Mutating a minibinder against an Ekhidna porin family protein

The target is a porin family protein from Ekhidna sp., possibly a single domain of it.

Target sequence: MKNLLQILLFGIALSGFSQTIGIKGGLNLGKEKATASGITITSQTNTSFMVGLYSEYETSEDLFFSPELIFSIDGGKFEFFGASATDRFTYISAPLLMKYYATEKFSLHAGPQIGVLLKGESEVDGMKEDFKEFVKPLNLSFDFGAEVHLSALNFGFRYVLGLSNLNDAPDLDGKIRLNSVQIYLAFPLTF

Starting binder: DPIARILGVVLNRSFPQGATLLELWKEDDHYYALLRSRKGDRTIYKLYKFNENGRLVDWWREEQ

Backbone model:
Amino acid sequence: MKNLLQILLFGIALSGFSQTIGIKGGLNLGKEKATASGITITSQTNTSFMVGLYSEYETSEDLFFSPELIFSIDGGKFEFFGASATDRFTYISAPLLMKYYATEKFSLHAGPQIGVLLKGESEVDGMKEDFKEFVKPLNLSFDFGAEVHLSALNFGFRYVLGLSNLNDAPDLDGKIRLNSVQIYLAFPLTF
Amino acid sequence: DPIARILGVVLNRSFPQGATLLELWKEDDHYYALLRSRKGDRTIYKLYKFNENGRLVDWWREEQ
Repeated sequence: MKNLLQILLFGIALSGFSQTIGIKGGLNLGKEKATASGITITSQTNTSFMVGLYSEYETSEDLFFSPELIFSIDGGKFEFFGASATDRFTYISAPLLMKYYATEKFSLHAGPQIGVLLKGESEVDGMKEDFKEFVKPLNLSFDFGAEVHLSALNFGFRYVLGLSNLNDAPDLDGKIRLNSVQIYLAFPLTF
Repeated sequence: DPIARILGVVLNRSFPQGATLLELWKEDDHYYALLRSRKGDRTIYKLYKFNENGRLVDWWREEQ
């Protein structure tokens, strides 16, 4: 235990010379896709938020490894015959991104993401119902986006492409996937 | 049409819960929908109560 802590503290100290750590937060514009019997229905946008921590570690010139830890609410709205339901999927996720600075002020990023479902909730007519037991706990995604880097803050755009079929309901012969657009600000804490 | 709206709610519950409508009836001024979902060896029944306009006002869950 003691030796592992000393190794971790030493690794953190070395990383401090070549890494950026910060916070980010913004909008999460989620959509839910439901596929059954070859028919796909895409939800209306569920507007919510994302917030979390990011880091950047230089791997080569203008290229950084950027792991993140993000809390987000995903989902969508479905309307059928005048009845509207909002599905909310609450995740804690770890994007593992490569970030390339095309200029000093503009970067592109992409990479895999894994999310763990914390809560699943559907709301109709003000009545909320938990659905977590019918959804797989892990969500694999692929992210890509761009950031504009200013003196005190960064502005970002990201698309989160859900790759997992989240359906875990045995009587539902179908697929459920989540996609989102994220629009956010990021604030470095190590400057 | 309240019945159409109720079927819309039922359709919304098919995702992600995989619920199947077993029975829909009217009693007094309310509509009732009995739905079934399964998870593993458990069978989950949900009874939804709607007002005369087809809006959800209450629900109950029972598990076997």

None of these binders has been made or assayed, so every structure and binding effect is a computed prediction.

The first mutant combines Ala4Asp and Phe15Glu in the binder's helix. Ala4 grazes target Phe81, while Phe15 rests against target Ala34, Ala36, Leu172 and Ile176. It underperforms the start badly in silico. Asp4 still only grazes Phe81, but Glu15 gives up the hydrophobic contacts and sits near target Glu32. Lost packing and charge repulsion probably dominate, though neither mutation is isolated.

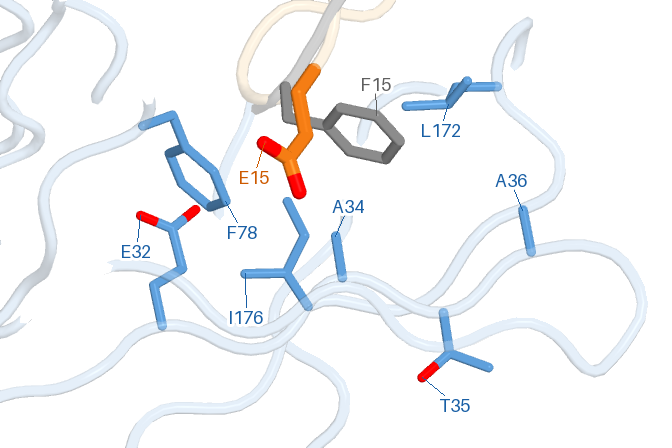
Phe15Glu near target Glu32, Ala34, Ala36, Leu172 and Ile176, with the old side chain gray, the new one orange and target residues blue. The close-ups each come from a single predicted structure, whose polar contacts are dashed; the text counts only contacts that most of the models share.

Next come Leu56Met and Asp58Leu. Loop residue Leu56 lies against target Asp125 and Met127, hydrogen bonding to Asp125 through its backbone, and Asp58 brushes Met127. The pair is expected to reduce affinity sharply. No reliable binding mode emerges, so there are no contacts to explain why.

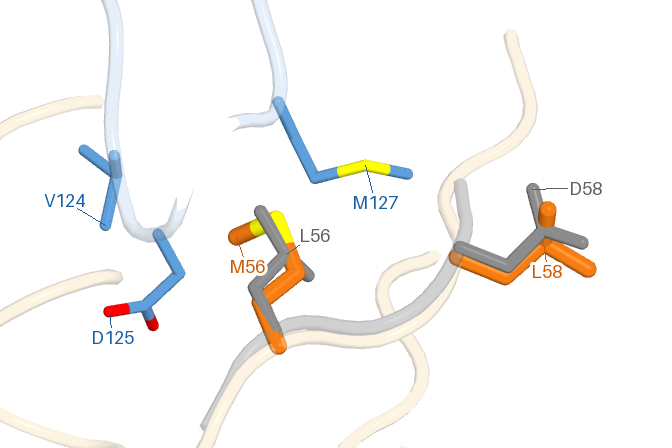
Leu56Met and Asp58Leu overlaid on the earlier pose, beside target Val124, Asp125 and Met127.

Leu56Tyr changes that same loop contact alone, and underperforms in silico. Tyrosine keeps leucine's contacts and adds target Val124, while binder Pro16 loses target Val135. Perhaps the larger ring shifts the binder's seating.

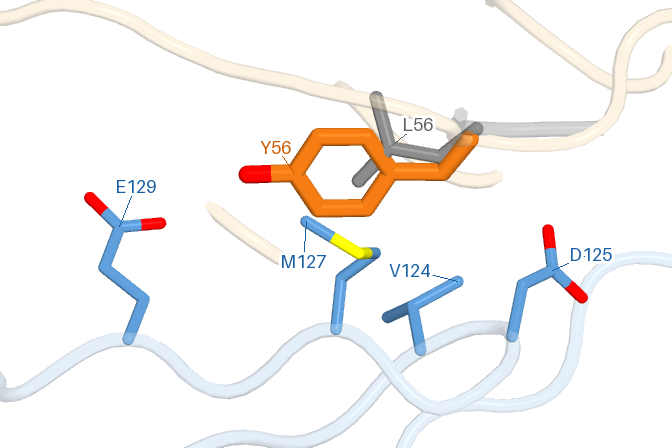
Leu56Tyr with target Val124, Asp125, Met127 and Glu129.

Arg38Lys alters a strand residue that holds target Asp171 by a salt bridge and a backbone hydrogen bond. Predicted affinity is essentially unchanged, and the start remains the running best. Lysine still touches Asp171 but makes neither bond, suggesting that they contribute little.

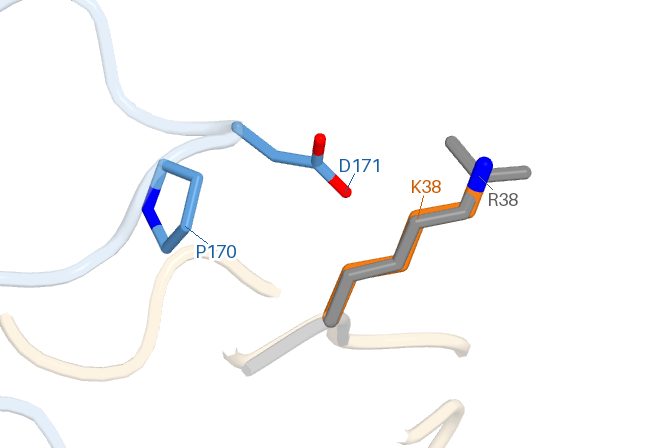
Arg38Lys beside target Pro170 and Asp171.

Gln17Met replaces a helix residue lying against target Phe131 and Phe134. It outperforms the start in silico and becomes the running best. Methionine keeps both rings as partners and also reaches target Glu129. A flexible, nonpolar chain probably suits this aromatic patch better than an amide does.

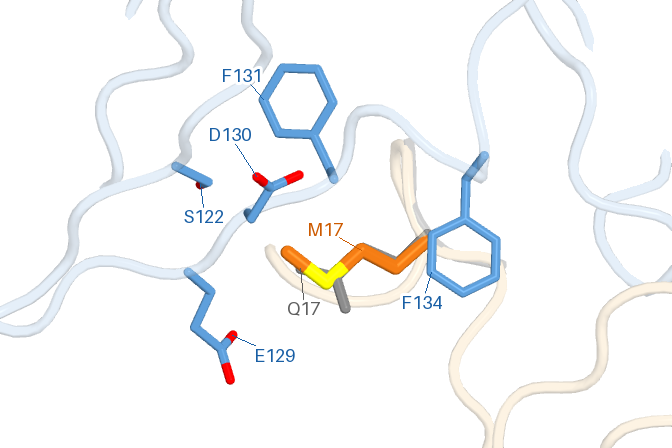
Gln17Met among target Glu129, Phe131 and Phe134.

Asn12Ala and Arg13Gly are tried together. Asn12 touches target Phe80 and Ala85 and hydrogen bonds to the Ala83 backbone; Arg13 bonds to target Ser122 and forms a salt bridge with Glu129. Affinity is expected to drop. Ala12 contacts target Phe78 and Phe80, but the polar bonds are gone, a likely cost, and glycine may also loosen the helix.

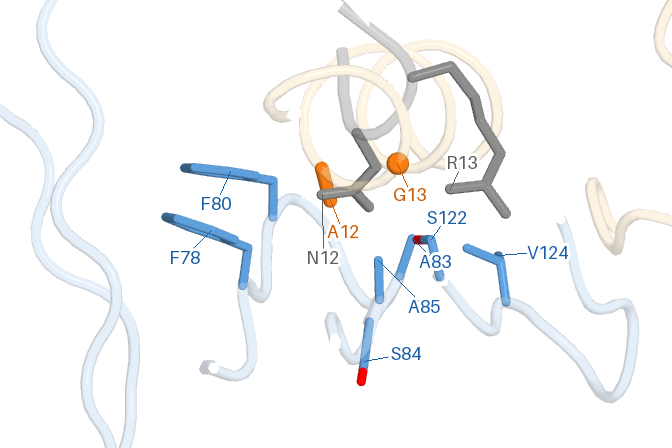
Asn12Ala and Arg13Gly facing target Phe78, Phe80, Ala83, Ala85 and Ser122.

The next mutant carries Leu11Phe, Ile44Val and Lys46Met. On the target, Leu11 touches Phe80 and Phe81, Ile44 touches Phe134, and Lys46 pairs with Glu129. In silico it underperforms the running best. Phe11 trades Phe81 for target Ile41, Val44 keeps its partner, and Met46 cannot form the salt bridge. Binder Arg61 picks up Glu129, but Phe15 slips off target Leu172 and Ile176. Either the lost charge or the altered packing could be responsible.

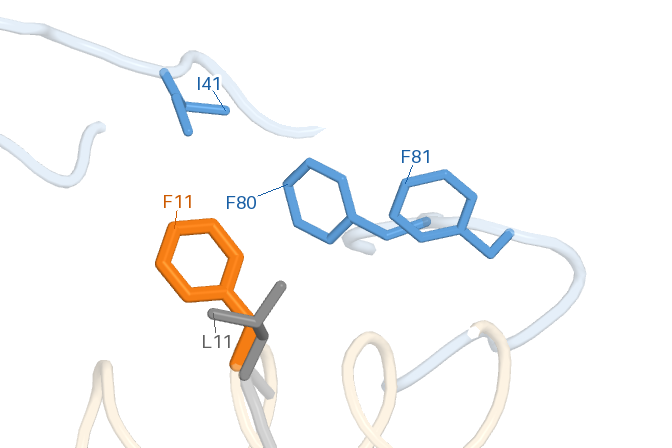
Leu11Phe with target Ile41, Phe80 and Phe81.

Gly8Ile and Met17Ile both change the helix, where Gly8 skims target Phe80, Phe81 and Ala83, and Met17 sits on the aromatic patch. A large loss of affinity is predicted. Ile17 keeps methionine's partners, while Ile8 takes over Phe80 and Phe81 from binder Leu11. Crowding at position 8 is plausible, although the branched Ile17 may also fit poorly.

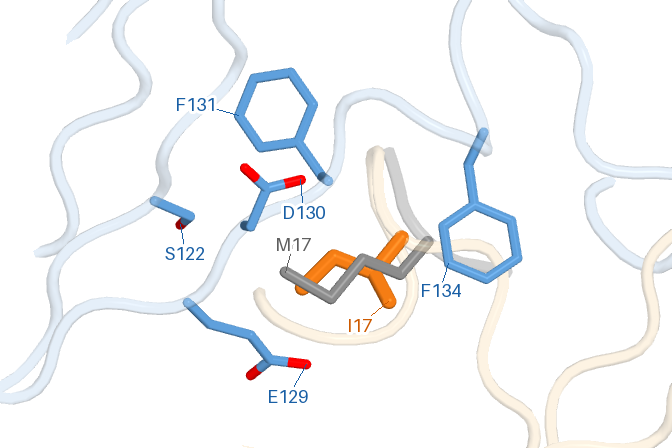
Met17Ile against target Glu129, Phe131 and Phe134.

Gly8Ala adds just a methyl group at that lightly touching position. This mutant underperforms in silico. Ala8 meets target Phe80, but binder Leu11 and Asn12 lose that ring, and Leu11 also loses Phe81. Even a small side chain here seems to displace its neighbors' contacts.

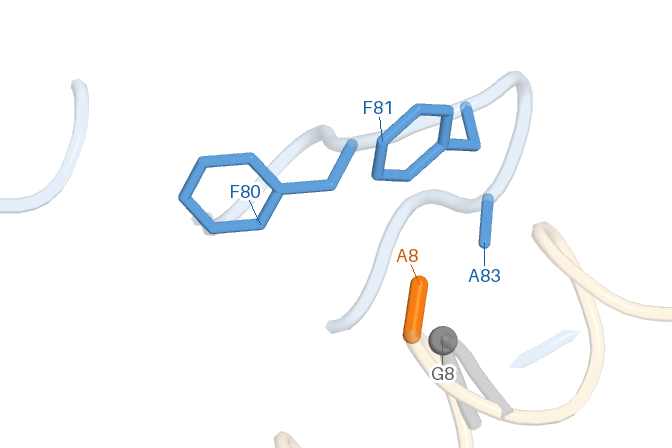
Gly8Ala beside target Phe80, Phe81 and Ala83.

Gly8Ala then appears alongside Ala4Leu and Pro16Ile. Ala4 has only a glancing contact with target Phe81, and Pro16 lies on target Phe131 and Val135. The combination is expected to enhance affinity, and all three mutations enter the running best. Leu4 now packs against Phe81, Ile16 spans target Asp87, Phe89 and Phe131, and binder Asn12 gains a hydrogen bond to Asp87. Since Ala8 alone was unfavorable, the gain probably comes from added hydrophobic packing by Leu4, Ile16 or both; removing proline may also steady the helix.

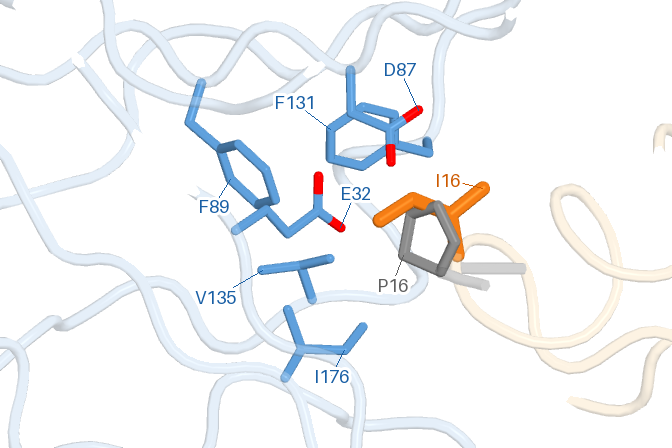
Pro16Ile with target Asp87, Phe89, Phe131 and Val135.

Arg5Ala and Trp59Val shorten two large side chains. Arg5 bonds to the target's Gly82 backbone and pairs with Asp125, while Trp59 covers target Met127 and Glu129. The mutant outperforms the running best in silico and replaces it. Ala5 hardly reaches the target, Val59 keeps only Glu129, and binder Arg55 takes over the bond to Gly82. That substitution may soften the loss, but the contacts do not explain the gain.

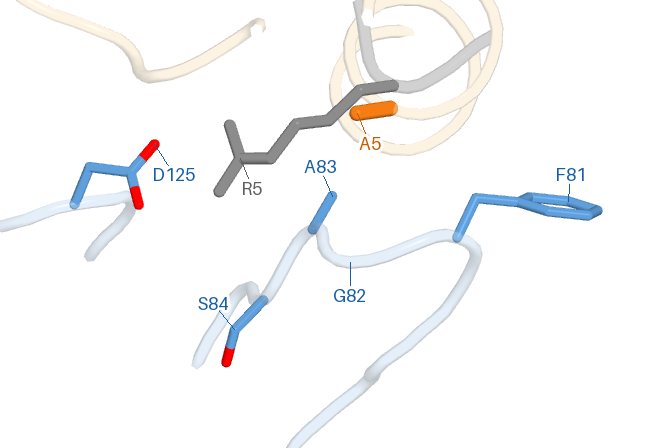
Arg5Ala near target Phe81, Gly82, Ala83 and Asp125.

Asp1Asn and Arg61Trp sit near the binder's ends, where Asp1 brushes target Phe81 and Arg61 pairs with target Glu133. The mutant performs about equally in silico and is not kept. Neither new residue makes a lasting contact. The Arg61 salt bridge looks dispensable, perhaps because binder Arg42 also pairs with Glu133.

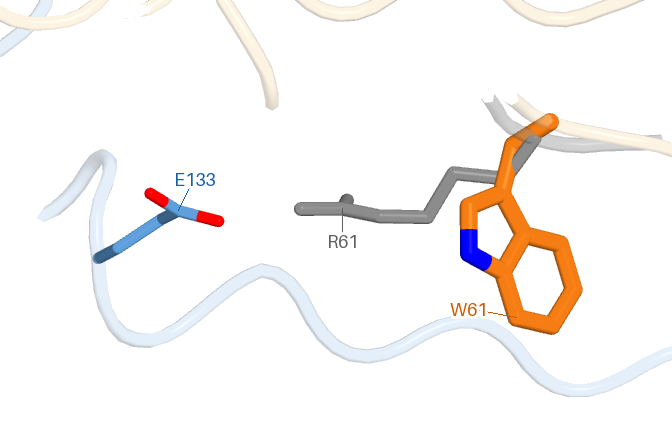
Arg61Trp near target Glu133.

Leu56Asn and Val59Asn change residues that touch target Val124, Asp125 and Met127, and target Glu129, respectively. Together they are expected to reduce affinity. Asn56 keeps the backbone bond but loses Val124, and Asn59 makes only glancing contacts. Amides probably cover this partly hydrophobic surface less well.

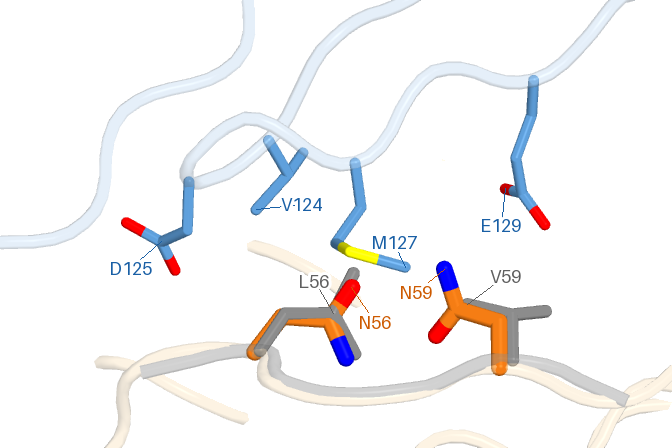
Leu56Asn and Val59Asn along target Val124, Asp125, Met127 and Glu129.

Arg42Lys swaps a strand residue paired with target Glu133. Predicted affinity holds level, and the running best keeps arginine. Lysine preserves the salt bridge, so either positive side chain appears adequate.

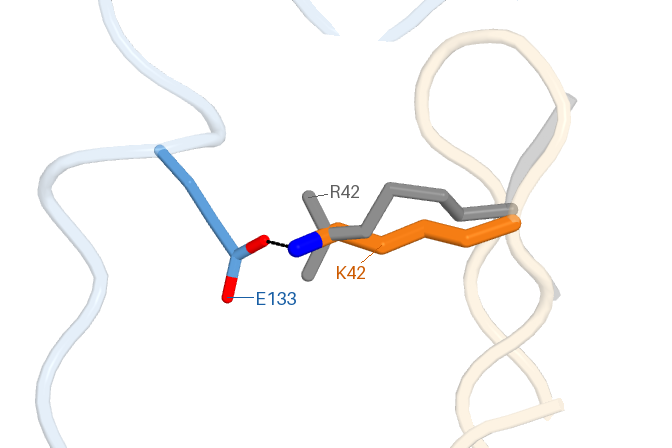
Arg42Lys beside target Glu133.

Another mutant combines Met17Arg, Lys39Leu and Lys46Glu. Met17 contacts target Glu129, Phe131 and Phe134; Lys39 bonds to the target backbone at Glu133 and Asp168 and pairs with Asp168; Lys46 pairs with Glu129. It underperforms by a wide margin in silico. Arg17 gains a salt bridge to Glu129 but leaves Phe131, Leu39 exchanges its polar bonds for packing, and Glu46 faces Glu129 with the same charge. Removing both lysines and adding an acid likely clashes with this acidic surface, though each mutation's share is unknown.

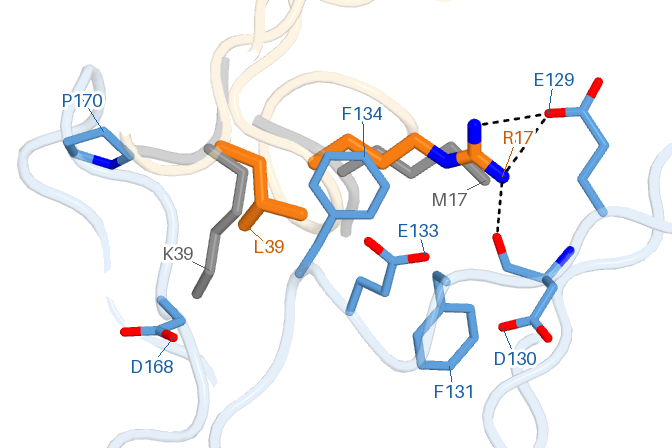
Met17Arg and Lys39Leu among target Glu129, Phe131, Glu133, Phe134 and Asp168.

Met17Tyr comes with Gly18Leu, changing the aromatic-patch contact and the following loop glycine, which skims target Ala169 and Leu172. Affinity is expected to fall steeply. Tyr17 adds target Asp130 and a bond to the Glu129 backbone, and Leu18 reaches target Phe134 and Ala169, while binder Ile16 loses Asp87. The added contacts do not explain the result; the bulk may be excessive, or the turn may need glycine's flexibility.

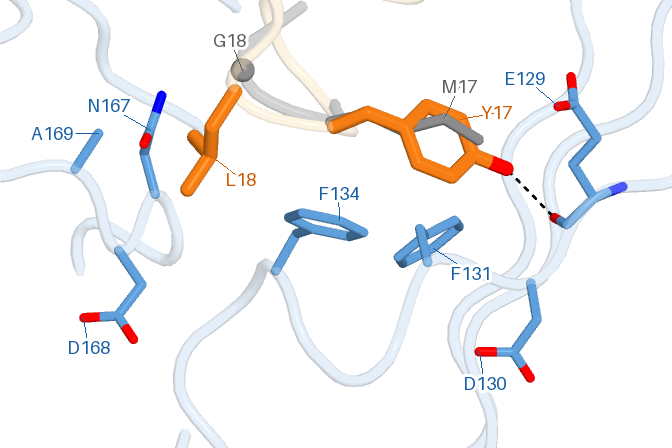
Met17Tyr and Gly18Leu near target Glu129, Asp130, Phe131, Phe134 and Ala169.

Phe15Asp alone replaces the ring now resting on target Ala34 and Ala36. The mutant severely underperforms in silico, and no dependable complex is predicted. Together with the earlier Phe15Glu mutant, this suggests that the hydrophobic patch, with target Glu32 nearby, rejects an acid.

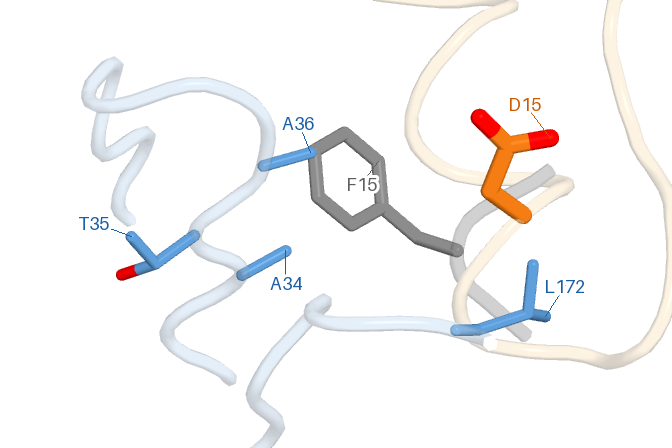
Phe15Asp beside target Ala34, Thr35, Ala36 and Leu172.

Arg13Tyr and Met17Arg alter the helix residue bonded to target Ser122 and Glu129 and the one lying on Phe131 and Phe134. They are expected to reduce affinity greatly. The binder has no trustworthy placement, so the cause is uncertain, though every mutant replacing Arg13 or Met17 has fared worse.

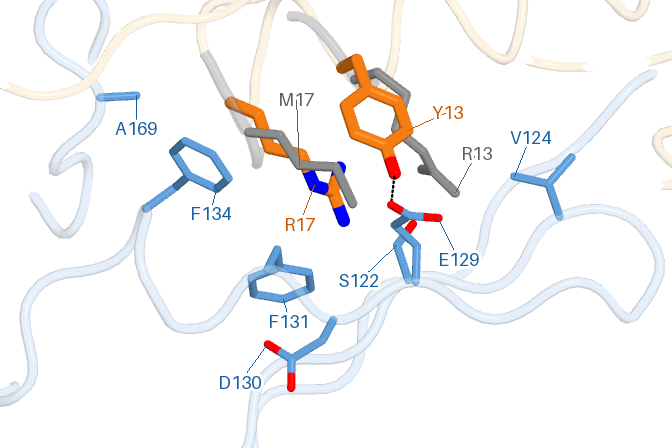
Arg13Tyr and Met17Arg near target Ser122, Glu129, Phe131 and Phe134.

The overall best design carries Ala4Leu, Arg5Ala, Gly8Ala, Pro16Ile, Gln17Met and Trp59Val. It far outperforms the start in silico, with a confidently predicted interface.

Final binder: DPILAILAVVLNRSFIMGATLLELWKEDDHYYALLRSRKGDRTIYKLYKFNENGRLVDVWREEQ

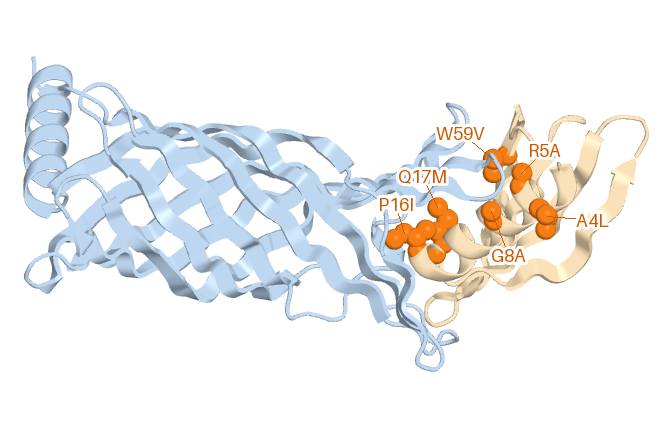
The final complex, with the target pale blue, the binder pale orange and the changed side chains as orange spheres.

The predictions favor a binder helix that presents hydrophobic side chains to the target's nonpolar patches: Phe15 on Ala34 and Ala36, and Met17 on Phe131 and Phe134. Leu4 on target Phe81 and Ile16 on target Phe89 and Phe131 also fit this pattern, though they are supported only as part of a combination. Outside the helix, leucine is the preferred residue tried at binder position 56, against target Val124 and Met127.

They also favor positive charge facing the target's acids: Arg13 and Lys46 at Glu129, Lys39 at Asp168, and arginine or lysine at position 42 for Glu133. Evidence for the first three comes from combined mutations. Binder Asn12 adds a hydrogen bond to target Asp87, while the salt bridges from positions 5, 38 and 61 appear expendable.

The changes to avoid, on these predictions, are acids at binder positions 15 and 46, tyrosine or asparagine at 56, and bulky residues at 8 or 18, remembering that several of these were tried only in combination. Extra contacts alone are a poor guide, since they often come at a neighbor's expense.